Q: The target is an HTH arsR-type domain-containing protein, with this sequence: MNAMDVALICKALGDANRLEIVQMLSDGEKCGCKLLERFEITQPTLSHHMKILVGCGLVNDRKEGKWHHYSLNCETLMNYKHFIESLTCLGCGDGDCCK

The starting minibinder is: SEESEEEIRELEELLELLEQLIEILKEALEAAKKGKALEEYADKYEQVYEENGYPADPSWYDRLAEASAEDVEKMIRKYEKDYEKTKEERDRLQ

Structure prediction before any mutation:
């Protein structure tokens, strides 16, 4: 996962509602109706957020007829977390990475 | 800023969606007050989603098609509140 892919995910997560949606999906797949039960947002506002989350690859959209079932893309999430965890200040101050 | 421009664009997409749906709901409200069936407006609502690539909840079709005038009026109020809140956020980024 490169920095451009990570930046797209960071932009998608730069909204409190989208962060909460991702938290809700952490324990399993959910339909839009289930997500709406826990928010004071409208159906079109949720649909907008889901378009952004699906577009960055963090959320999978499984279409079953007209129904949409959303889940976290575990590989994408794991790769994003790995990239963030690799960010460190170790080594650059002692000359190892600056040689 | 490129991030601010992208965020503004996303908010403007949502404003456009809300505006289109509010227009349909206002027409549906007038039809409901006259006791008319609302399937035509549920069709238009669904078409906006399909044409713009938005993921939809199919239960919303039935909620609108079977809605009373009071139900539609509540929908309009919620959507208008989201519109104003979204507009305020967009304006802060400019």

A: All structures and binding effects described here are computed, not measured.

Q: The first round makes L17H and P55S in the binder. L17 rests against the target's P44, and P55 against its H68. What happens?

A: The design scores about level with the parent sequence, so neither replacement is kept. H17 only grazes target P44, while S55 still meets H68. A small polar side chain seems tolerable at this loop position.

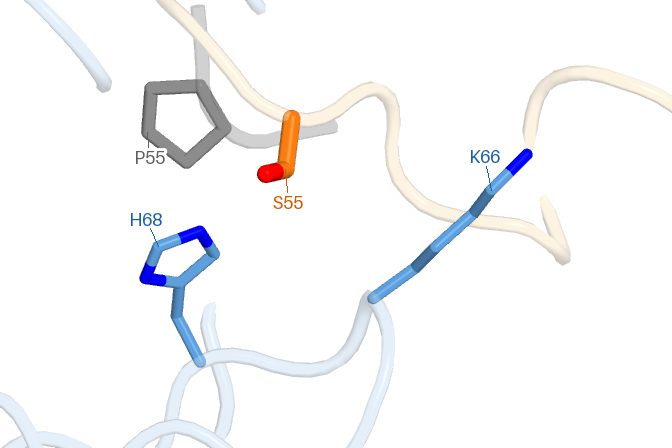
P55S near target K66 and H68, with the old binder laid onto the new pose (old side chain gray, new orange, target residues blue). In every panel, a dashed line is a polar contact in that particular model; the discussion ignores those that don't recur across predictions.

Q: Next come Y54F and D82E. Binder Y54 lies against target S47, and D82 hydrogen-bonds to target T42 and T45.

A: The pair underperforms in silico and is dropped. F54 touches target S47, H48 and K51, while E82 keeps the hydrogen bonds and reaches I41. These added contacts do not explain the decline.

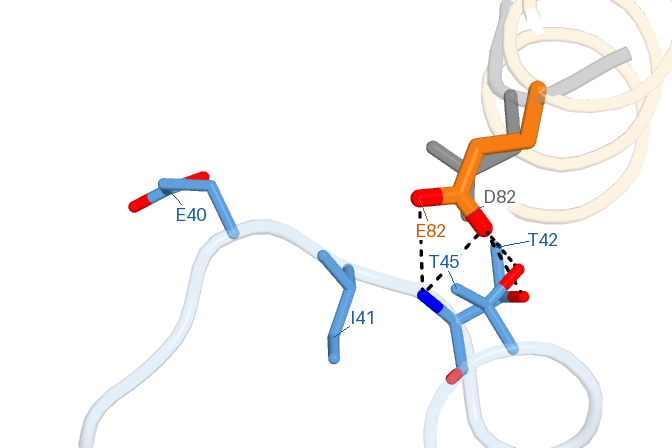
D82E with target E40, I41, T42 and T45.

Q: What about R63Q with Y79H? Binder R63 has no lasting contact, and Y79 sits against target T42 and P44.

A: Together they are predicted to improve binding, and this becomes the parent sequence. Q63 hydrogen-bonds to target Q43, H79 keeps the tyrosine's partners, and binder D57 gains contacts with target G32 and W67. The new hydrogen bonds may help, but neither replacement can be credited alone.

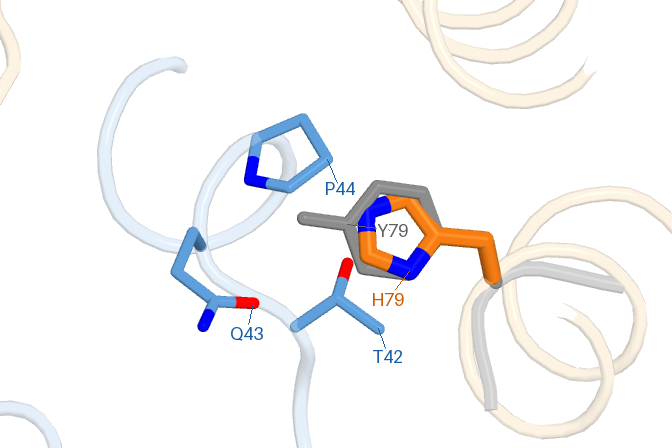
Y79H with target T42, Q43 and P44.

Q: Now take E3K and Y45L. Binder E3 brushes target K11, and Y45 brushes target Q43 and P44.

A: This scores far below the parent sequence and is discarded. K3 puts a positive charge beside target K11, and L45 makes no steady contact. Repulsion between the lysines is a plausible cause, though losing the tyrosine may also matter.

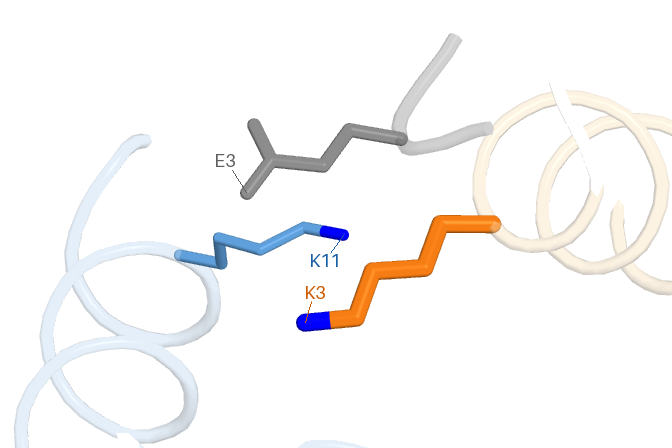
E3K beside target K11.

Q: How do W60D and H79D fare? Binder W60 spans target G32, L36, Q43 and L46, and H79 meets target T42 and P44.

A: They underperform by a wide margin in silico and are not kept. D60 retains only target Q43, and D79 hardly reaches its partners. A short, charged side chain probably cannot replace the tryptophan's broad cover of a largely nonpolar patch, although D79 could share the blame.

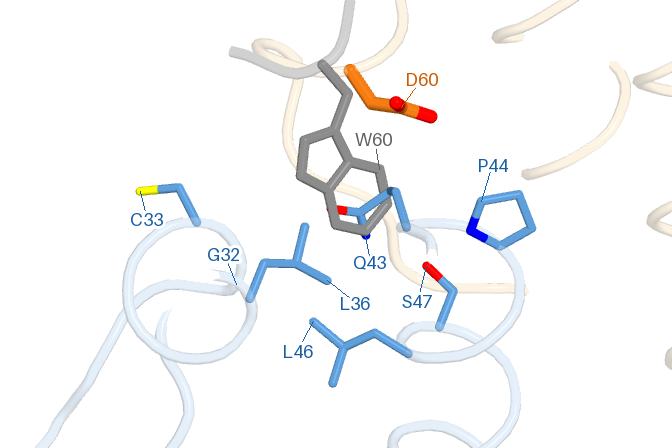
W60D with target G32, C33, L36, Q43, P44, L46 and S47.

Q: And P58Y alone? This proline, in the binder's third helix, nestles against target K66 and W67.

A: It is predicted to impair binding, so proline stays. Y58 merely skims target K66, and neighboring binder residues P55 and D57 lose hydrogen bonds to target S47 and G32. Proline's rigid ring may hold this stretch in a shape that suits the target.

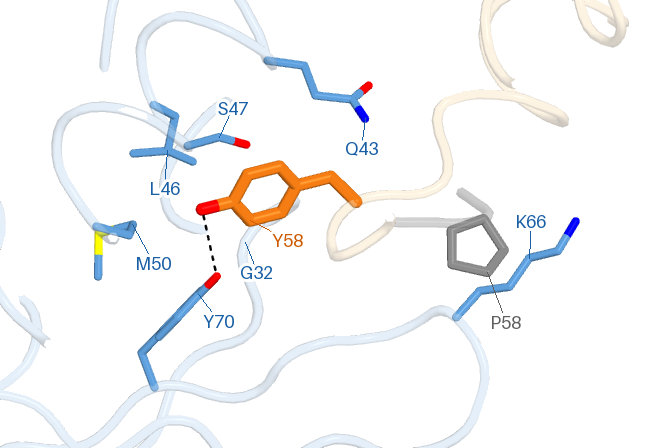
P58Y near target G32, Q43, L46, S47, M50, K66 and Y70, with the old binder laid onto the new pose.

Q: The next round is E10Q, in the binder's first helix, where the glutamate lightly touches target H48 and I52.

A: It outperforms the parent sequence in silico and takes its place. Q10 settles against target I52, and binder P55 gains contact with target S47. Glutamine is about the size of glutamate but uncharged, which probably makes it easier to place beside a hydrophobic isoleucine.

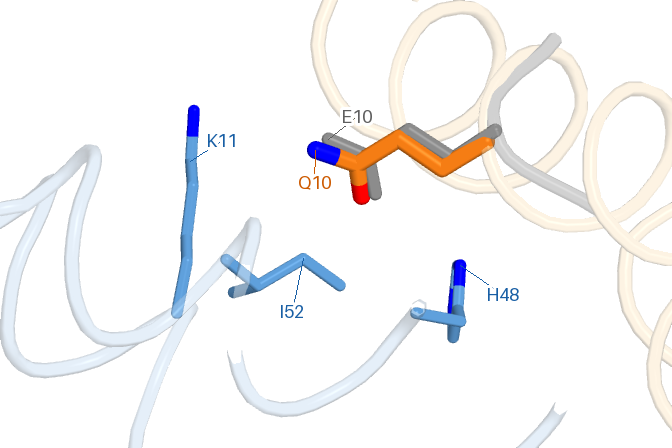
E10Q with target K11, H48 and I52.

Q: What follows from Q10Y with E46W? Binder Q10 leans on target I52, and E46 forms a salt bridge with target K66.

A: A large impairment of binding is predicted, and both are rejected. Y10 touches target K51 instead of I52, and W46 finds no stable partner. Losing either the salt bridge or the isoleucine contact could be responsible.

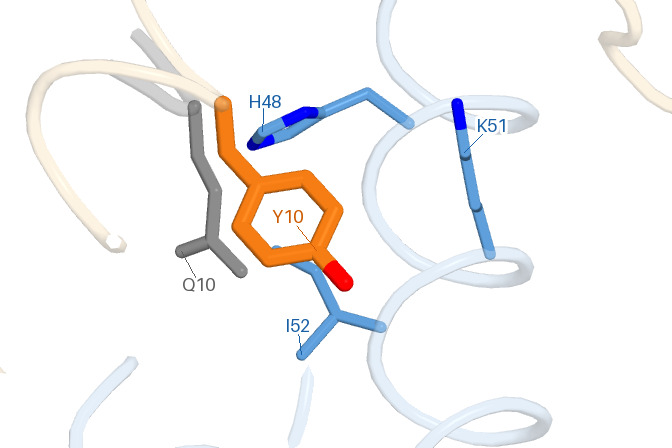
Q10Y with target H48, K51 and I52.

Q: Consider S59R and W60Q. Binder S59 grazes target C33 and W67, while W60 covers the patch around target L36.

A: The result scores below the parent sequence, which stands. R59 contacts target C33 and forms a salt bridge with E37, but Q60 keeps just a faint touch on Q43. The new charge pair apparently cannot make up for the missing aromatic ring.

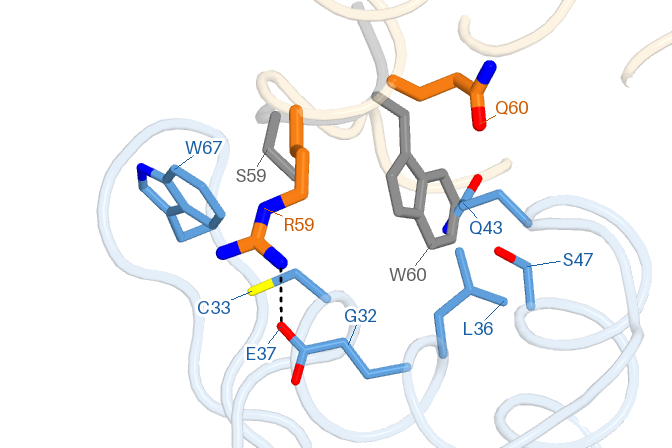
S59R and W60Q with target G32, C33, L36, E37, Q43, S47 and W67.

Q: What does H79T do, given that the histidine in the binder's fourth helix lies against target T42 and P44?

A: Predicted binding is essentially unchanged, and H79 is retained. T79 has little contact with either residue, while binder Y45 gains a hydrogen bond to target Q43. Close packing at position 79 therefore looks dispensable.

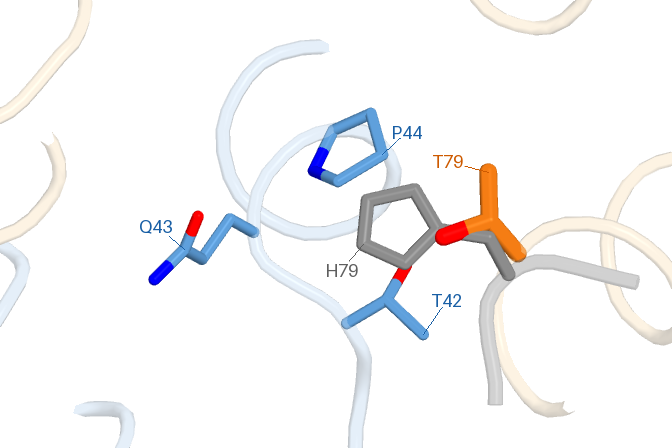
H79T with target T42, Q43 and P44.

Q: And P55E? This binder proline touches target S47 and H68, and its backbone hydrogen-bonds to S47.

A: The replacement underperforms in silico and is set aside. E55 forms a salt bridge with target K63 and a hydrogen bond with H68, but leaves S47, and binder D57 and W60 also lose contacts. Since serine was tolerated in the first round, glutamate's length or charge may be what unsettles the loop.

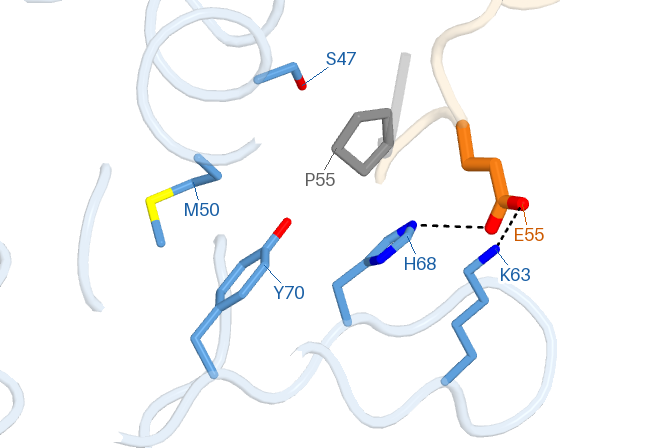
P55E with target S47, M50, K63, H68 and Y70.

Q: Now A56V is paired with W60Q. Binder A56 is in light contact with target S47, K66 and H68, and W60 lies across target G32, L36, Q43 and L46.

A: Binding is predicted to be impaired, so neither carries forward. V56 only brushes target K66, and Q60 holds L36 and Q43 but loses G32 and L46. All three designs lacking the tryptophan fall behind, which points to its importance, though each carries a second replacement.

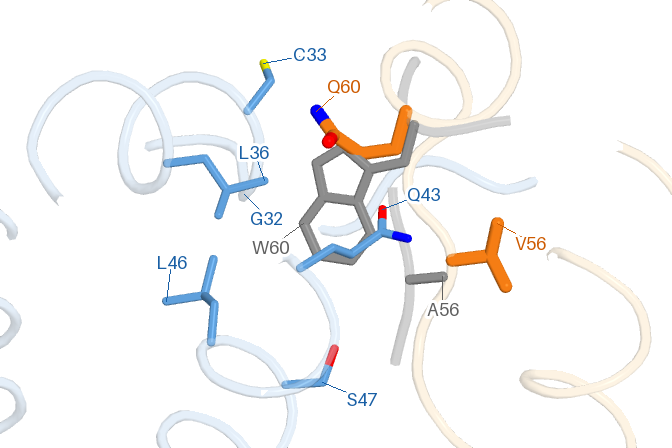
A56V and W60Q with target G32, C33, L36, Q43, L46 and S47.

Q: How about L14M and Y54R? Binder L14 sits on target P44 and H48, and Y54 on target S47, H48 and K51.

A: This design scores far below the parent sequence and goes no further. M14 keeps the leucine's contacts. R54 leaves target H48 and K51, touching H68 and hydrogen-bonding to G65 and S47, while binder P55 loses S47. The lost ring and rearranged loop seem the likelier cause.

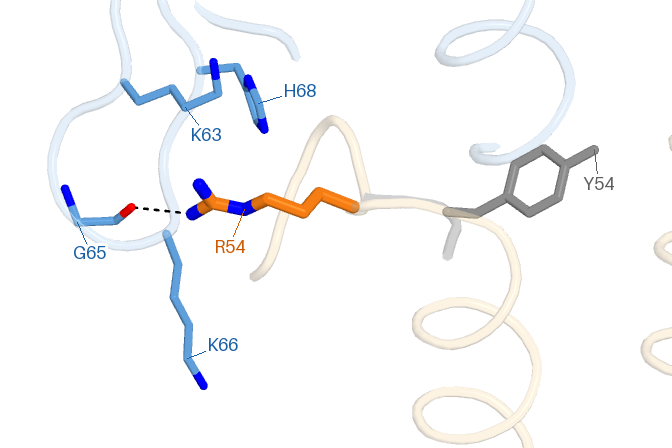
Y54R near target K63, G65, K66 and H68, with the old binder laid onto the new pose.

Q: Then come Q10R and P58R, where binder Q10 contacts target I52, and P58 contacts target K66 and W67.

A: They underperform severely in silico and are discarded. R10 just skims target H48. R58 touches target W67 and makes a backbone hydrogen bond with K66, but brings a positive charge close to that lysine. Repulsion, the missing proline and the lost I52 contact could all contribute.

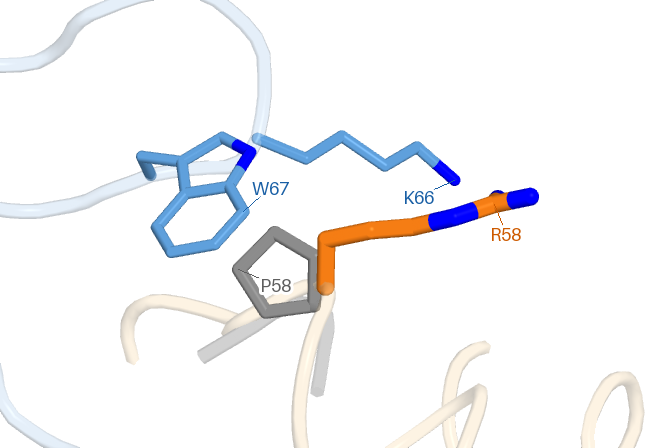
P58R with target K66 and W67.

Q: What of N52H with Y54F? Binder N52 scarcely reaches target K51, and Y54 rests on target S47, H48 and K51.

A: The pair scores above the parent sequence and replaces it. H52 has no steady contact, and F54 keeps all three partners, so the hydroxyl appears unnecessary. Elsewhere, binder E3 forms a salt bridge with target K11, and binder Y49 and P55 gain contacts with target S47 and K51, respectively. Y54F also featured in the unfavorable second round, so its own effect remains unclear.

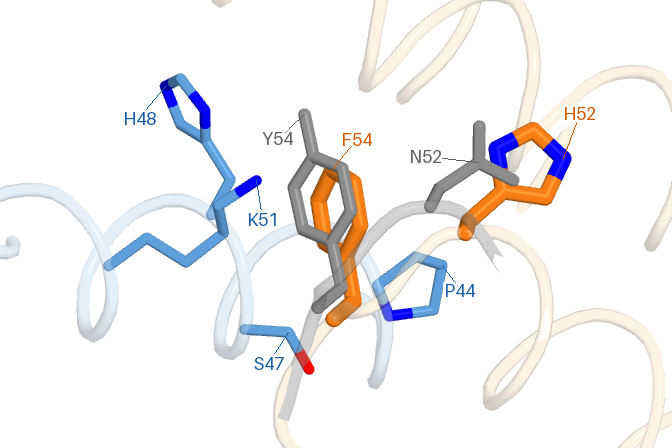
N52H and Y54F with target P44, S47, H48 and K51.

Q: And P58Q, replacing the binder proline that lies against target K66 and W67?

A: The prediction is impaired binding, so proline is kept. Q58 touches both residues, yet binder D57 no longer packs against target G32. As with tyrosine and arginine here, the neighbor's hold on G32 suffers, suggesting that proline matters for backbone shape.

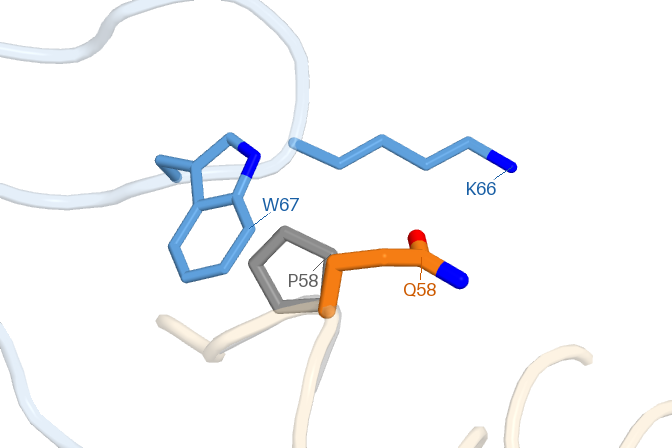
P58Q with target K66 and W67.

Q: Which design is best overall?

A: The one carrying E10Q, N52H, Y54F, R63Q and Y79H scores far above the start, with a confidently predicted interface. Its sequence is: SEESEEEIRQLEELLELLEQLIEILKEALEAAKKGKALEEYADKYEQVYEEHGFPADPSWYDQLAEASAEDVEKMIRKHEKDYEKTKEERDRLQ

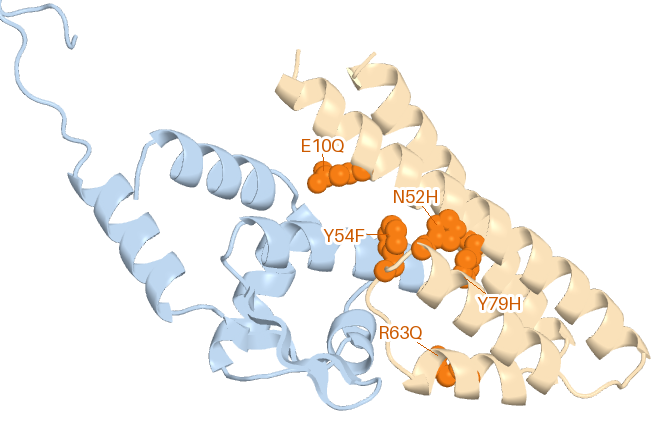
The final complex, with the target pale blue, the binder pale orange and side chains that differ from the start as orange spheres.

Q: What does this target want from a binder?

A: The predictions favor a nonpolar center, with binder L14, L17, L18, L21 and Y49 around target P44. They favor tryptophan at binder position 60 over target L36 and L46, an aromatic ring at 54 against target H48 and K51, and proline at 58 beside target W67. Position 55 suits a compact residue, and neutral glutamine is preferred to glutamate at 10. Positions 17 and 79 allow some variation.

Around this center, binder E3, E13 and E46 pair with target K11, K51 and K66, while binder D57 hydrogen-bonds to the target backbone at G32 and C33, and binder D82 to target T42 and T45. The predictions argue against placing positive charges beside those lysines, shrinking W60, or disturbing binder residues 54 to 58, even in exchange for a new salt bridge.